User: Which surface of dihydroneopterin aldolase from Campylobacterales does this 64-residue minibinder cover?

Target: MKISIKKLTFKSIIGILDFEREKKQKVVVDLSFEYDFRNDEFINYAEVSKLIKTTMKNKKYYLLEDAIKDISSLLYEKYSIKNLKLKISKPDILKDCIVSLSL

Starting binder: NPMSLEESMEAIEHALDAMDDKETRRYLKEDFGFSDADIDKILRLFNSGKDTKANAFIEKLLGQ

Structure prediction before any mutation:
């Protein structure tokens, strides 16, 4: 089974620049992962979404690299999943492009 | 009560995340009856990343 969560959108403090530390910016998270639907095991995608948002908002990461590594590790620790694809975007940081980091 | 405290807090958090400040002000004023002064404080706290303080203040307003 595969879960896809696309365009998970919220605002958080992220980045190293002075204005990034002082004001929230839009963050967009895209992810997918595989899991075995055996023994009536299921994964609550609303819970996954909330965990990502809450973690990002609480940790106020300086680097997208740290955010993506931590979120990836947290998901693998909490859920029996494989083949995680994870992308975190800062769509408003530059006027003419979208900056993103992927695993 | 058509919405619990928890449901109201979640709806307001969603609005803060999804809307710009103008849209958020309209929503909070029309759907929750918050004053412009209270909305100014909510937006200042939320946008500066002071989520715990913003949520505490919103919860206080909802309990009035």
């Amino acid at each position: 089974m595969k879960i896809s969560i696309k365009k998970l959108t919220f605002k958080s403090i992220i980045g190293i620049l002075d204005f990034e530390r002082e004001k929230k910016q839009k963050v967009v998270v895209d992810l997918s992962f595989e899991y075995d639907f055996r023994n009536d095991e299921f994964i609550n995608y609303a819970e996954v979404s909330k965990l990502i948002k809450t973690t990002m908002k609480n940790k106020k990461y300086y680097l997208l690299e740290d955010a993506i590594k931590d979120i990836s590790s947290l998901l693998y620790e909490k859920y029996s999943i494989k083949n995680l694809k994870l992308k975190i975007s800062k769509p408003d940081i530059l006027k003419d492009c979208i900056v993103s980091l992927s695993l | 009560n058509p919405m619990s405290l928890e449901e109201s807090m979640e709806a307001i958090e969603h609005a803060l995340d999804a809307m710009d400040d103008k849209e958020t002000r309209r929503y909070l004023k029309e759907d929750f009856g918050f004053s412009d002064a209270d909305i100014d404080k909510i937006l200042r706290l939320f946008n500066s990343g002071k989520d715990t303080k913003a949520n505490a203040f919103i919860e206080k307003l909802l309990g009035q």

Model: It covers a lysine-rich patch made of target T9, F10 and K11 on a strand, I13, K23, K24 and K60 in loops, and E22 and K57 in helices. All structures and binding outcomes here are computed, not measured. Each variant is compared with its parent, the best design up to that point.

User: Is predicted affinity pushed up or down by E to Q at position 10, E to Q at 13, L to T at 16 and D to N at 17?

Model: Far down, with no reliable pose. In the parent's first helix, E13 and D17 form salt bridges with target K57. D17 also rests against target F10 and, like L16, hydrogen-bonds with target K11, while E10 has no lasting contact. Amides cannot form salt bridges, so lost charge is a plausible cause, though the substitutions are not separated.

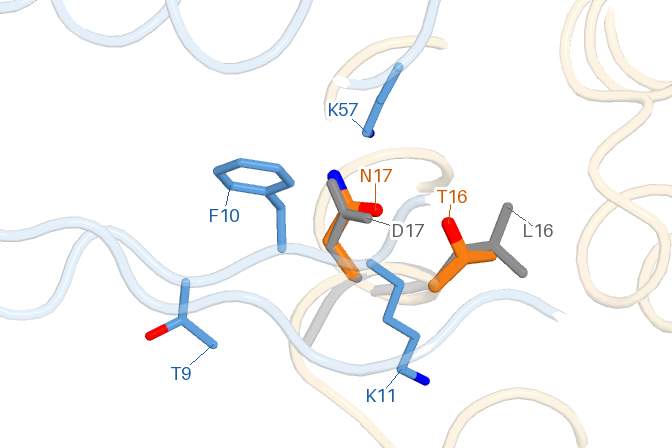
D to N at 17 and L to T at 16, overlaid on the parent's pose, with old side chains gray, new ones orange and target T9, F10, K11 and K57 blue. The close-ups each come from a single predicted structure, whose polar contacts are dashed; a bond that most other predictions lack is treated as absent in the text.

User: Do E to S at position 13, L to I at 16, D to E at 17 and D to G at 51 strengthen or weaken the modelled complex?

Model: They weaken it greatly, leaving no trustworthy pose. Serine cannot replace E13's salt bridge to target K57, nor glycine the one from D51, in helix 4, to target K24. Glutamate keeps the charge at 17 but may reach too far.

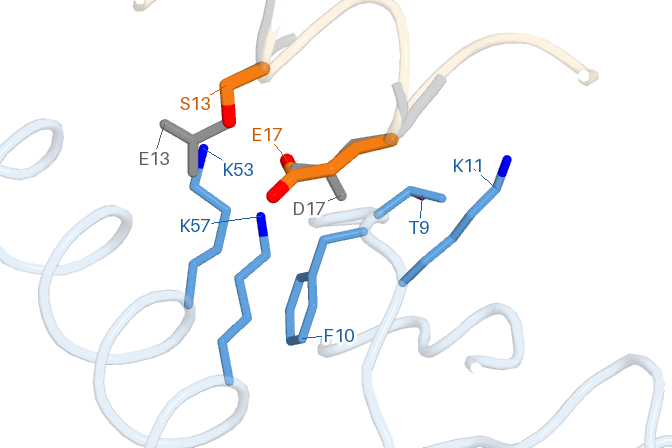
D to E at 17 and E to S at 13, overlaid on the parent's pose near target T9, F10, K11, K53 and K57.

User: With T to D at position 52, is the variant predicted to bind less or more avidly than the parent?

Model: About equally. Although it neighbors D51, this helix 4 position makes no steady target contact with either side chain, so the added acid finds no lysine partner.

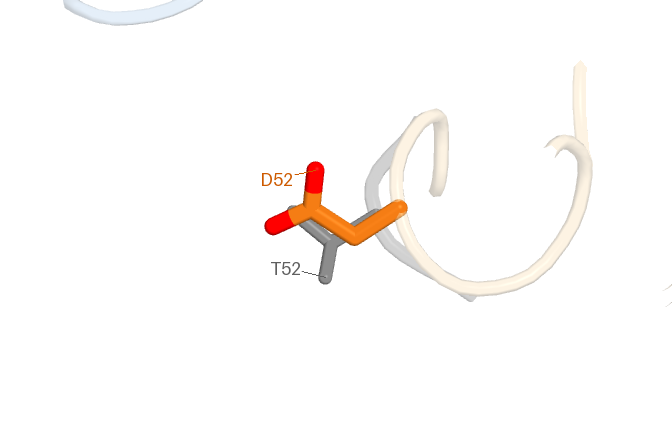
T to D at 52, with no target residue near enough to draw.

User: True or false: T to A at the binder's position 24 makes predicted binding less tight.

Model: False; it is roughly equal. Neither residue at this helix 2 position engages the target, and the hydroxyl seems dispensable. The starting design remains the parent.

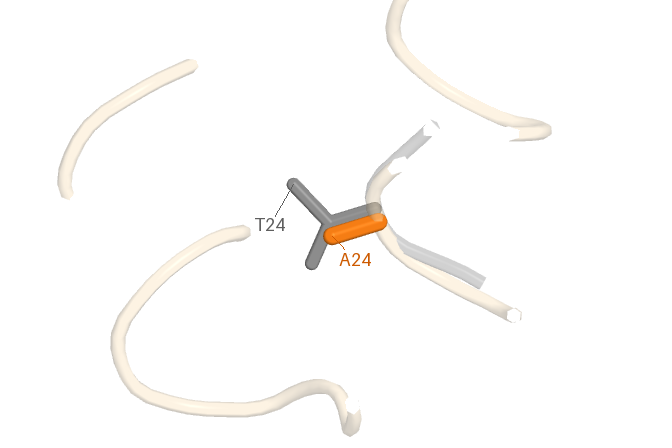
T to A at binder position 24, with no target residue in range.

User: Which way does A to H at position 54 move predicted affinity?

Model: Sharply down. Neither residue holds a target contact from helix 4, but the pose shifts. E13 loses its salt bridge to target K57, and M19 and F46 lose their contacts with target K11. New salt bridges, from D20 to target K26 and D21 to target K11, do not compensate, nor does a backbone hydrogen bond between D17 and that K11. The bulkier ring may not fit the original arrangement.

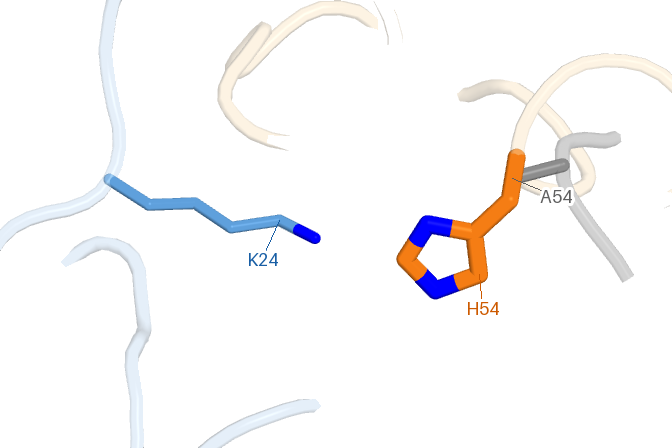
A to H at 54, near target K24.

User: Is the modelled complex stronger or weaker with H to F at position 14, F to Y at 46, N to A at 47 and S to K at 48?

Model: Weaker. In helix 3, F46 lies against target K11 and K24; tyrosine keeps K24 and hydrogen-bonds to target K57, but gives up K11. A47 retains the backbone hydrogen bond to target K24, and position 14 stays out of contact. K48, like serine, only grazes target I13 and E22, though its positive charge may suit this basic patch poorly.

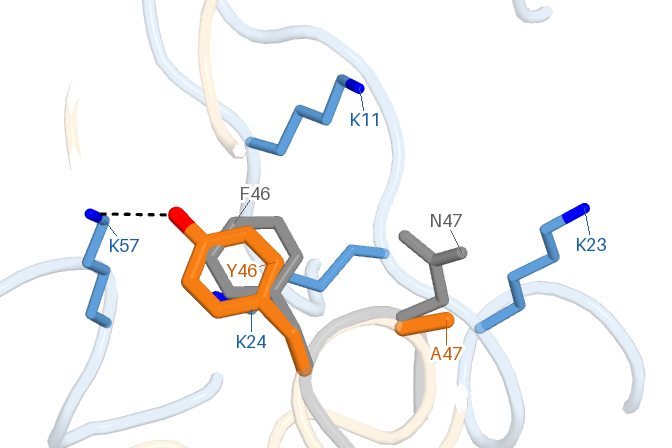
N to A at 47 and F to Y at 46, with target K11, K23, K24 and K57.

User: Should we expect less or more avid binding from L to M at position 16?

Model: Much the same. Position 16 hydrogen-bonds to target K11 through its backbone, which methionine supplies as well as leucine does.

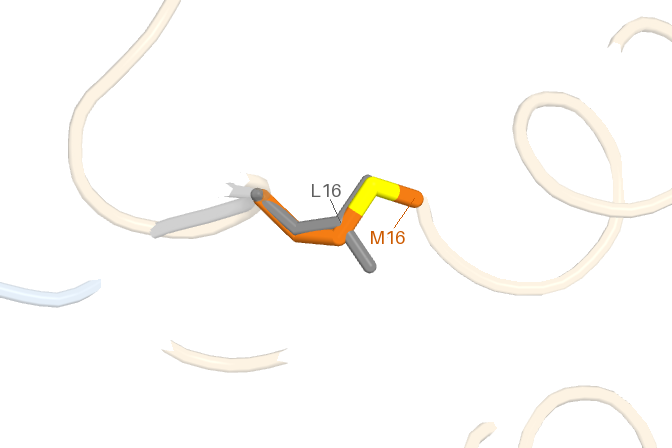
L to M at 16, with no target residue close enough to show.

User: True or false: predicted binding is looser with K to E at position 41, N to M at 47, S to E at 48 and K to E at 53.

Model: False; it is tighter, and this variant becomes the parent. M47 keeps asparagine's backbone hydrogen bond to target K24 and now nestles against target K11, K23 and K24, whose long hydrocarbon stems suit a flexible, nonpolar side chain. F46 gains a backbone hydrogen bond to target K24. E48 only brushes the target, and positions 41 and 53 have no steady contact, but the added negative charge may complement the lysines. Packing and charge change together, so neither gets sole credit.

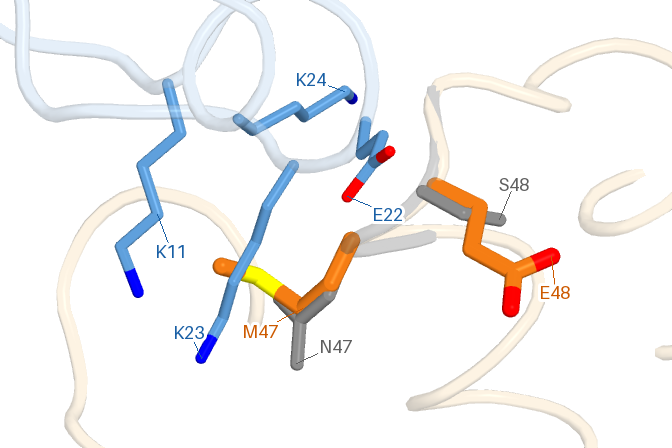
N to M at 47 and S to E at 48, beside target K11, E22, K23 and K24.

User: Does predicted affinity rise or fall with L to M at position 16, M to D at 47 and E to T at 48?

Model: It falls. D47 keeps the backbone bond to target K24 but loses methionine's packing, and F46 loses its hold on target K11 and K24. M16, neutral on its own earlier, keeps its backbone bond, and T48 remains marginal. Even among lysines, position 47 seems to need nonpolar surface more than an acid.

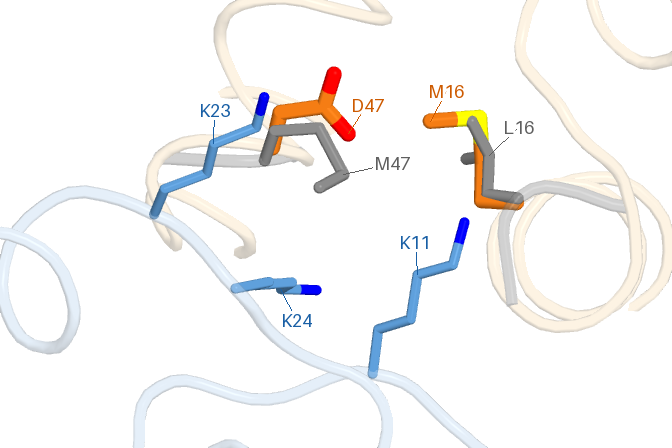
M to D at 47 and L to M at 16, with target K11, K23 and K24.

User: Do K to R at position 29, D to E at 31 and I to T at 58 strengthen or weaken the computed complex?

Model: They strengthen it, and all are carried forward. Positions 29 and 31 in helix 2 and 58 in helix 4 have no steady target contact before or after, so the contacts do not explain the gain.

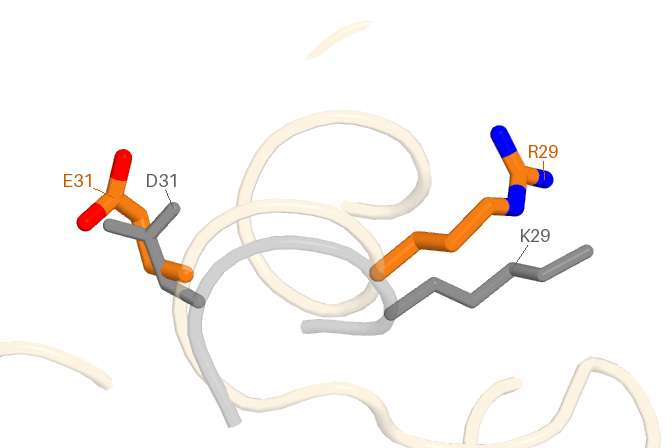
K to R at 29 and D to E at 31, with no target residue near enough to draw.

User: Is the variant with D to E at position 17, F to L at 46 and M to L at 47 predicted to bind less or more avidly?

Model: Far less avidly, with no dependable pose. These substitutions look conservative, but the parent's D17, F46 and M47 all meet target K11. A longer acid, a missing ring and a branched side chain could each spoil that fit.

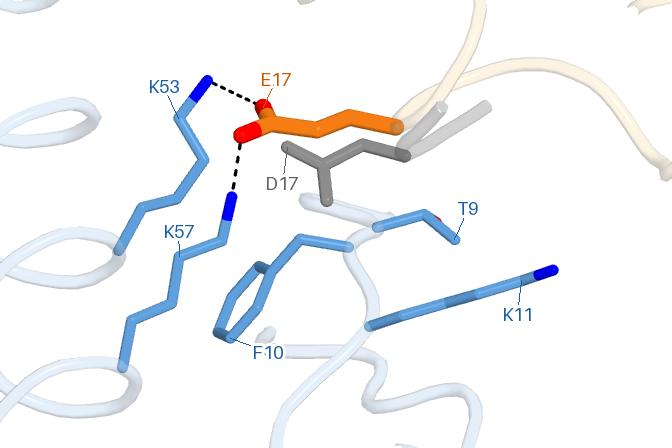
D to E at 17, near target T9, F10, K11, K53 and K57.

User: True or false: E to L at position 48 loosens predicted binding.

Model: True. Both residues merely skim target I13 and E22, but F46 loses its backbone hydrogen bond to target K24. Glutamate may help through overall charge, or by favoring the local geometry of helix 3.

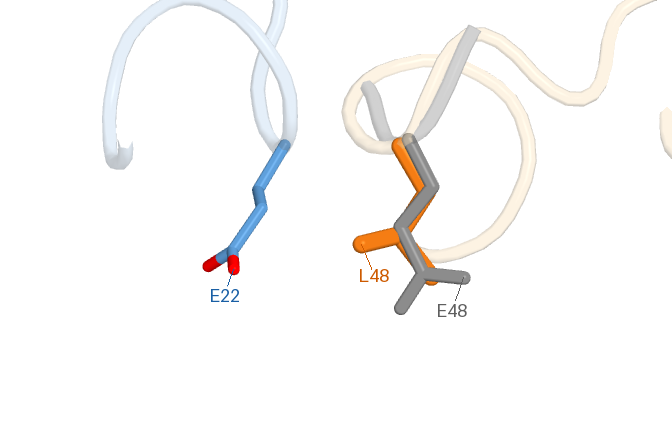
E to L at 48, beside target E22.

User: Do D to N at position 17, F to Y at 46 and M to N at 47 send predicted affinity up or down?

Model: Steeply down, and no pose is credible. N17 lacks the charge that pairs with target K57, and N47 returns to a residue that did not pack against the target lysines in the starting design. Together with the added hydroxyl at 46, this probably undermines helices 1 and 3 at the interface.

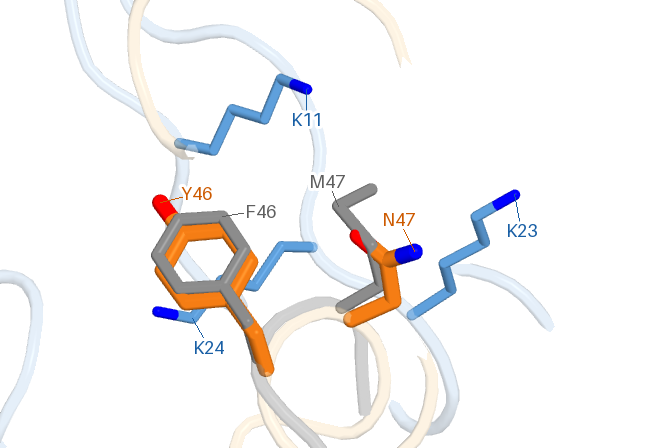
M to N at 47 and F to Y at 46, with target K11, K23 and K24.

User: What about F to L at position 46, M to L at 47 and E to Q at 48: a stronger or weaker modelled complex?

Model: Much weaker, with no convincing placement. D17 is intact here, so changes in helix 3 are enough. Leucines may be unable to reproduce the packing of the ring and the long methionine against target K11 and K24, and Q48 also removes a charge.

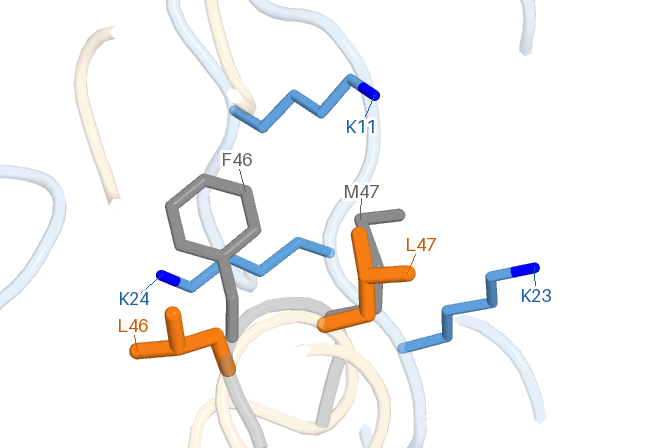
M to L at 47 and F to L at 46, near target K11, K23 and K24.

User: Would D to N at position 17, M to G at 47 and D to A at 51 give less or more avid predicted binding?

Model: Far less avid, and the pose is uncertain. The variant removes the acids that pair with target K57 and K24 from these positions, along with the methionine that lies among the lysines. Any of these losses could contribute.

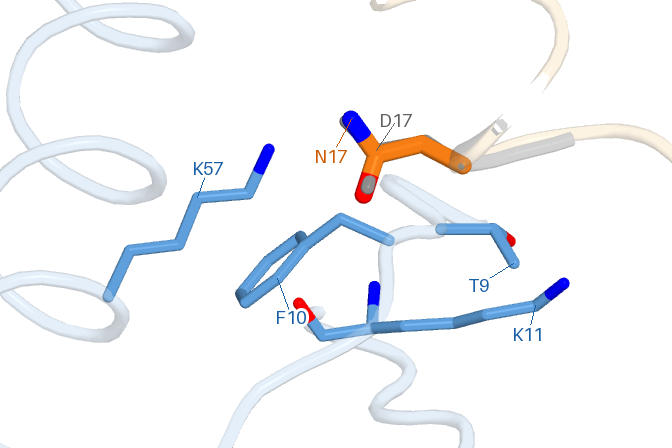
D to N at 17, overlaid on the parent's pose with target T9, F10, K11 and K57.

User: True or false: with F to Y at position 46, M to I at 47 and E to S at 48, the binder is predicted to hold less tightly.

Model: True. Y46 still lies against target K11 and K24 but lacks the backbone hydrogen bond to K24. I47 keeps its own backbone bond, yet packs only against target K23, and S48 remains peripheral. Being nonpolar may not suffice at 47, since the shorter, branched isoleucine covers less than methionine.

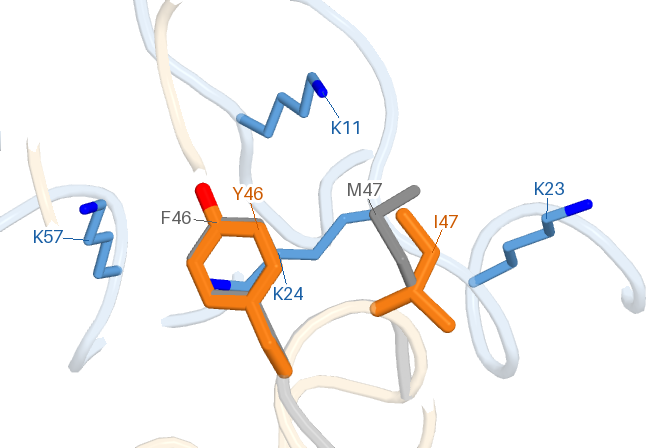
M to I at 47 and F to Y at 46, with target K11, K23, K24 and K57.

User: Does D to N at position 51 raise or lower predicted affinity?

Model: It lowers it greatly. The salt bridge to target K24 gives way to hydrogen bonds with K24 and the backbone of target K57. Asparagine is nearly the same size as aspartate, so this lone substitution suggests that the charge itself matters.

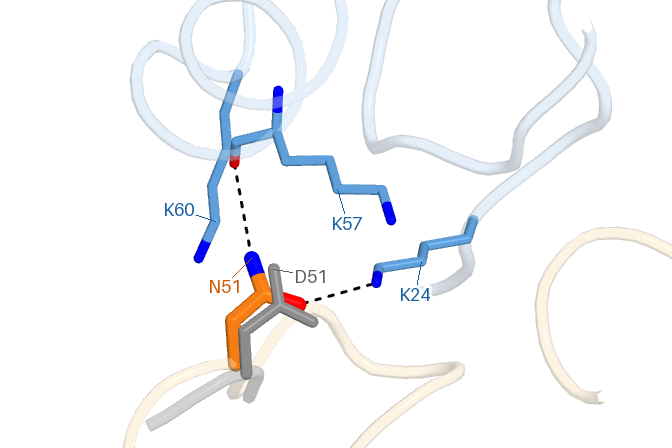
D to N at 51, among target K24, K57 and K60.

User: Does A to T at position 18 strengthen or weaken the modelled complex?

Model: It strengthens it, giving a new parent. Alanine has no steady contact from this end of helix 1, whereas threonine just reaches target T9. The extra surface may help, though so light a touch is an incomplete explanation.

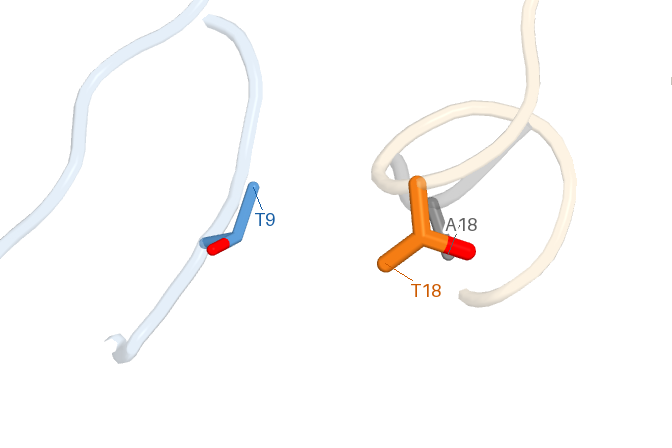
A to T at 18, beside target T9.

User: Is predicted binding less or more avid with L to H at position 16, D to E at 17, E to K at 48 and D to P at 51?

Model: Far less avid, with no reliable pose. Proline removes the salt bridge to target K24 and may distort helix 4, while K48 adds positive charge near a basic surface. H16 and E17 alter the stretch that holds target K11. Their separate effects are unknown.

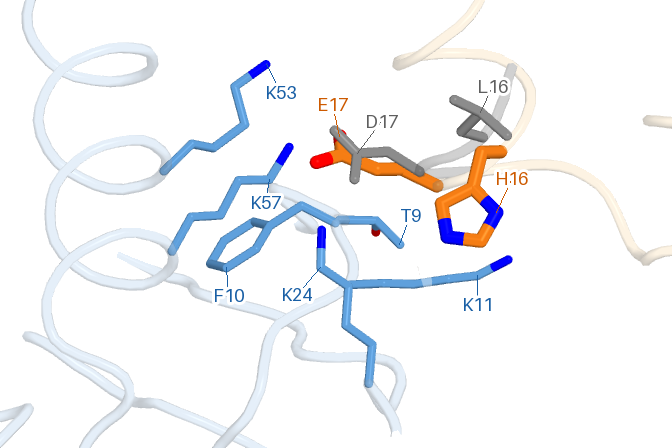
D to E at 17 and L to H at 16, overlaid on the parent's pose near target T9, F10, K11, K24, K53 and K57.

User: Which design is best overall?

Model: The variant that adds T18, which also carries R29, E31, E41, M47, E48, E53 and T58. It is predicted to bind far better than the start, with a confidently modelled interface.

Final binder: NPMSLEESMEAIEHALDTMDDKETRRYLREEFGFSDADIDEILRLFMEGKDTEANAFTEKLLGQ

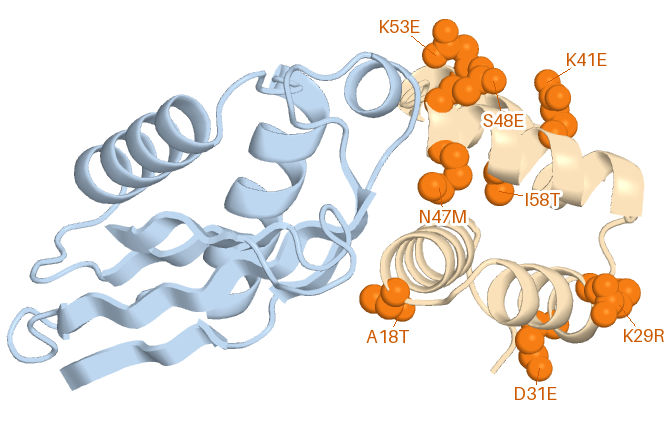
The final complex, with the target pale blue, the binder pale orange and side chains that differ from the start as orange spheres.

User: What does this target want from a binder?

Model: The predictions favor acids at the tips of its lysines and nonpolar side chains along their stems. Binder D51 pairs with target K24 and gives the clearest evidence for charge. E13 and D17 pair with target K57, and D17 also meets target F10 and K11. F46 and M47 pack against target K11 and K24, with M47 also reaching K23. The preferences at 13, 17, 46 and 47 are less certain, because those positions change only in combinations.

Backbone hydrogen bonds from binder positions 16 and 19 to target K11, 47 to K24 and 49 to K60 complete the interface, and 16 accepts leucine or methionine. At the edges, the predictions favor threonine at 18 and glutamate at 48. They argue against neutralizing the interface acids, shortening or branching M47, replacing F46, or putting a bulky residue such as histidine at 54.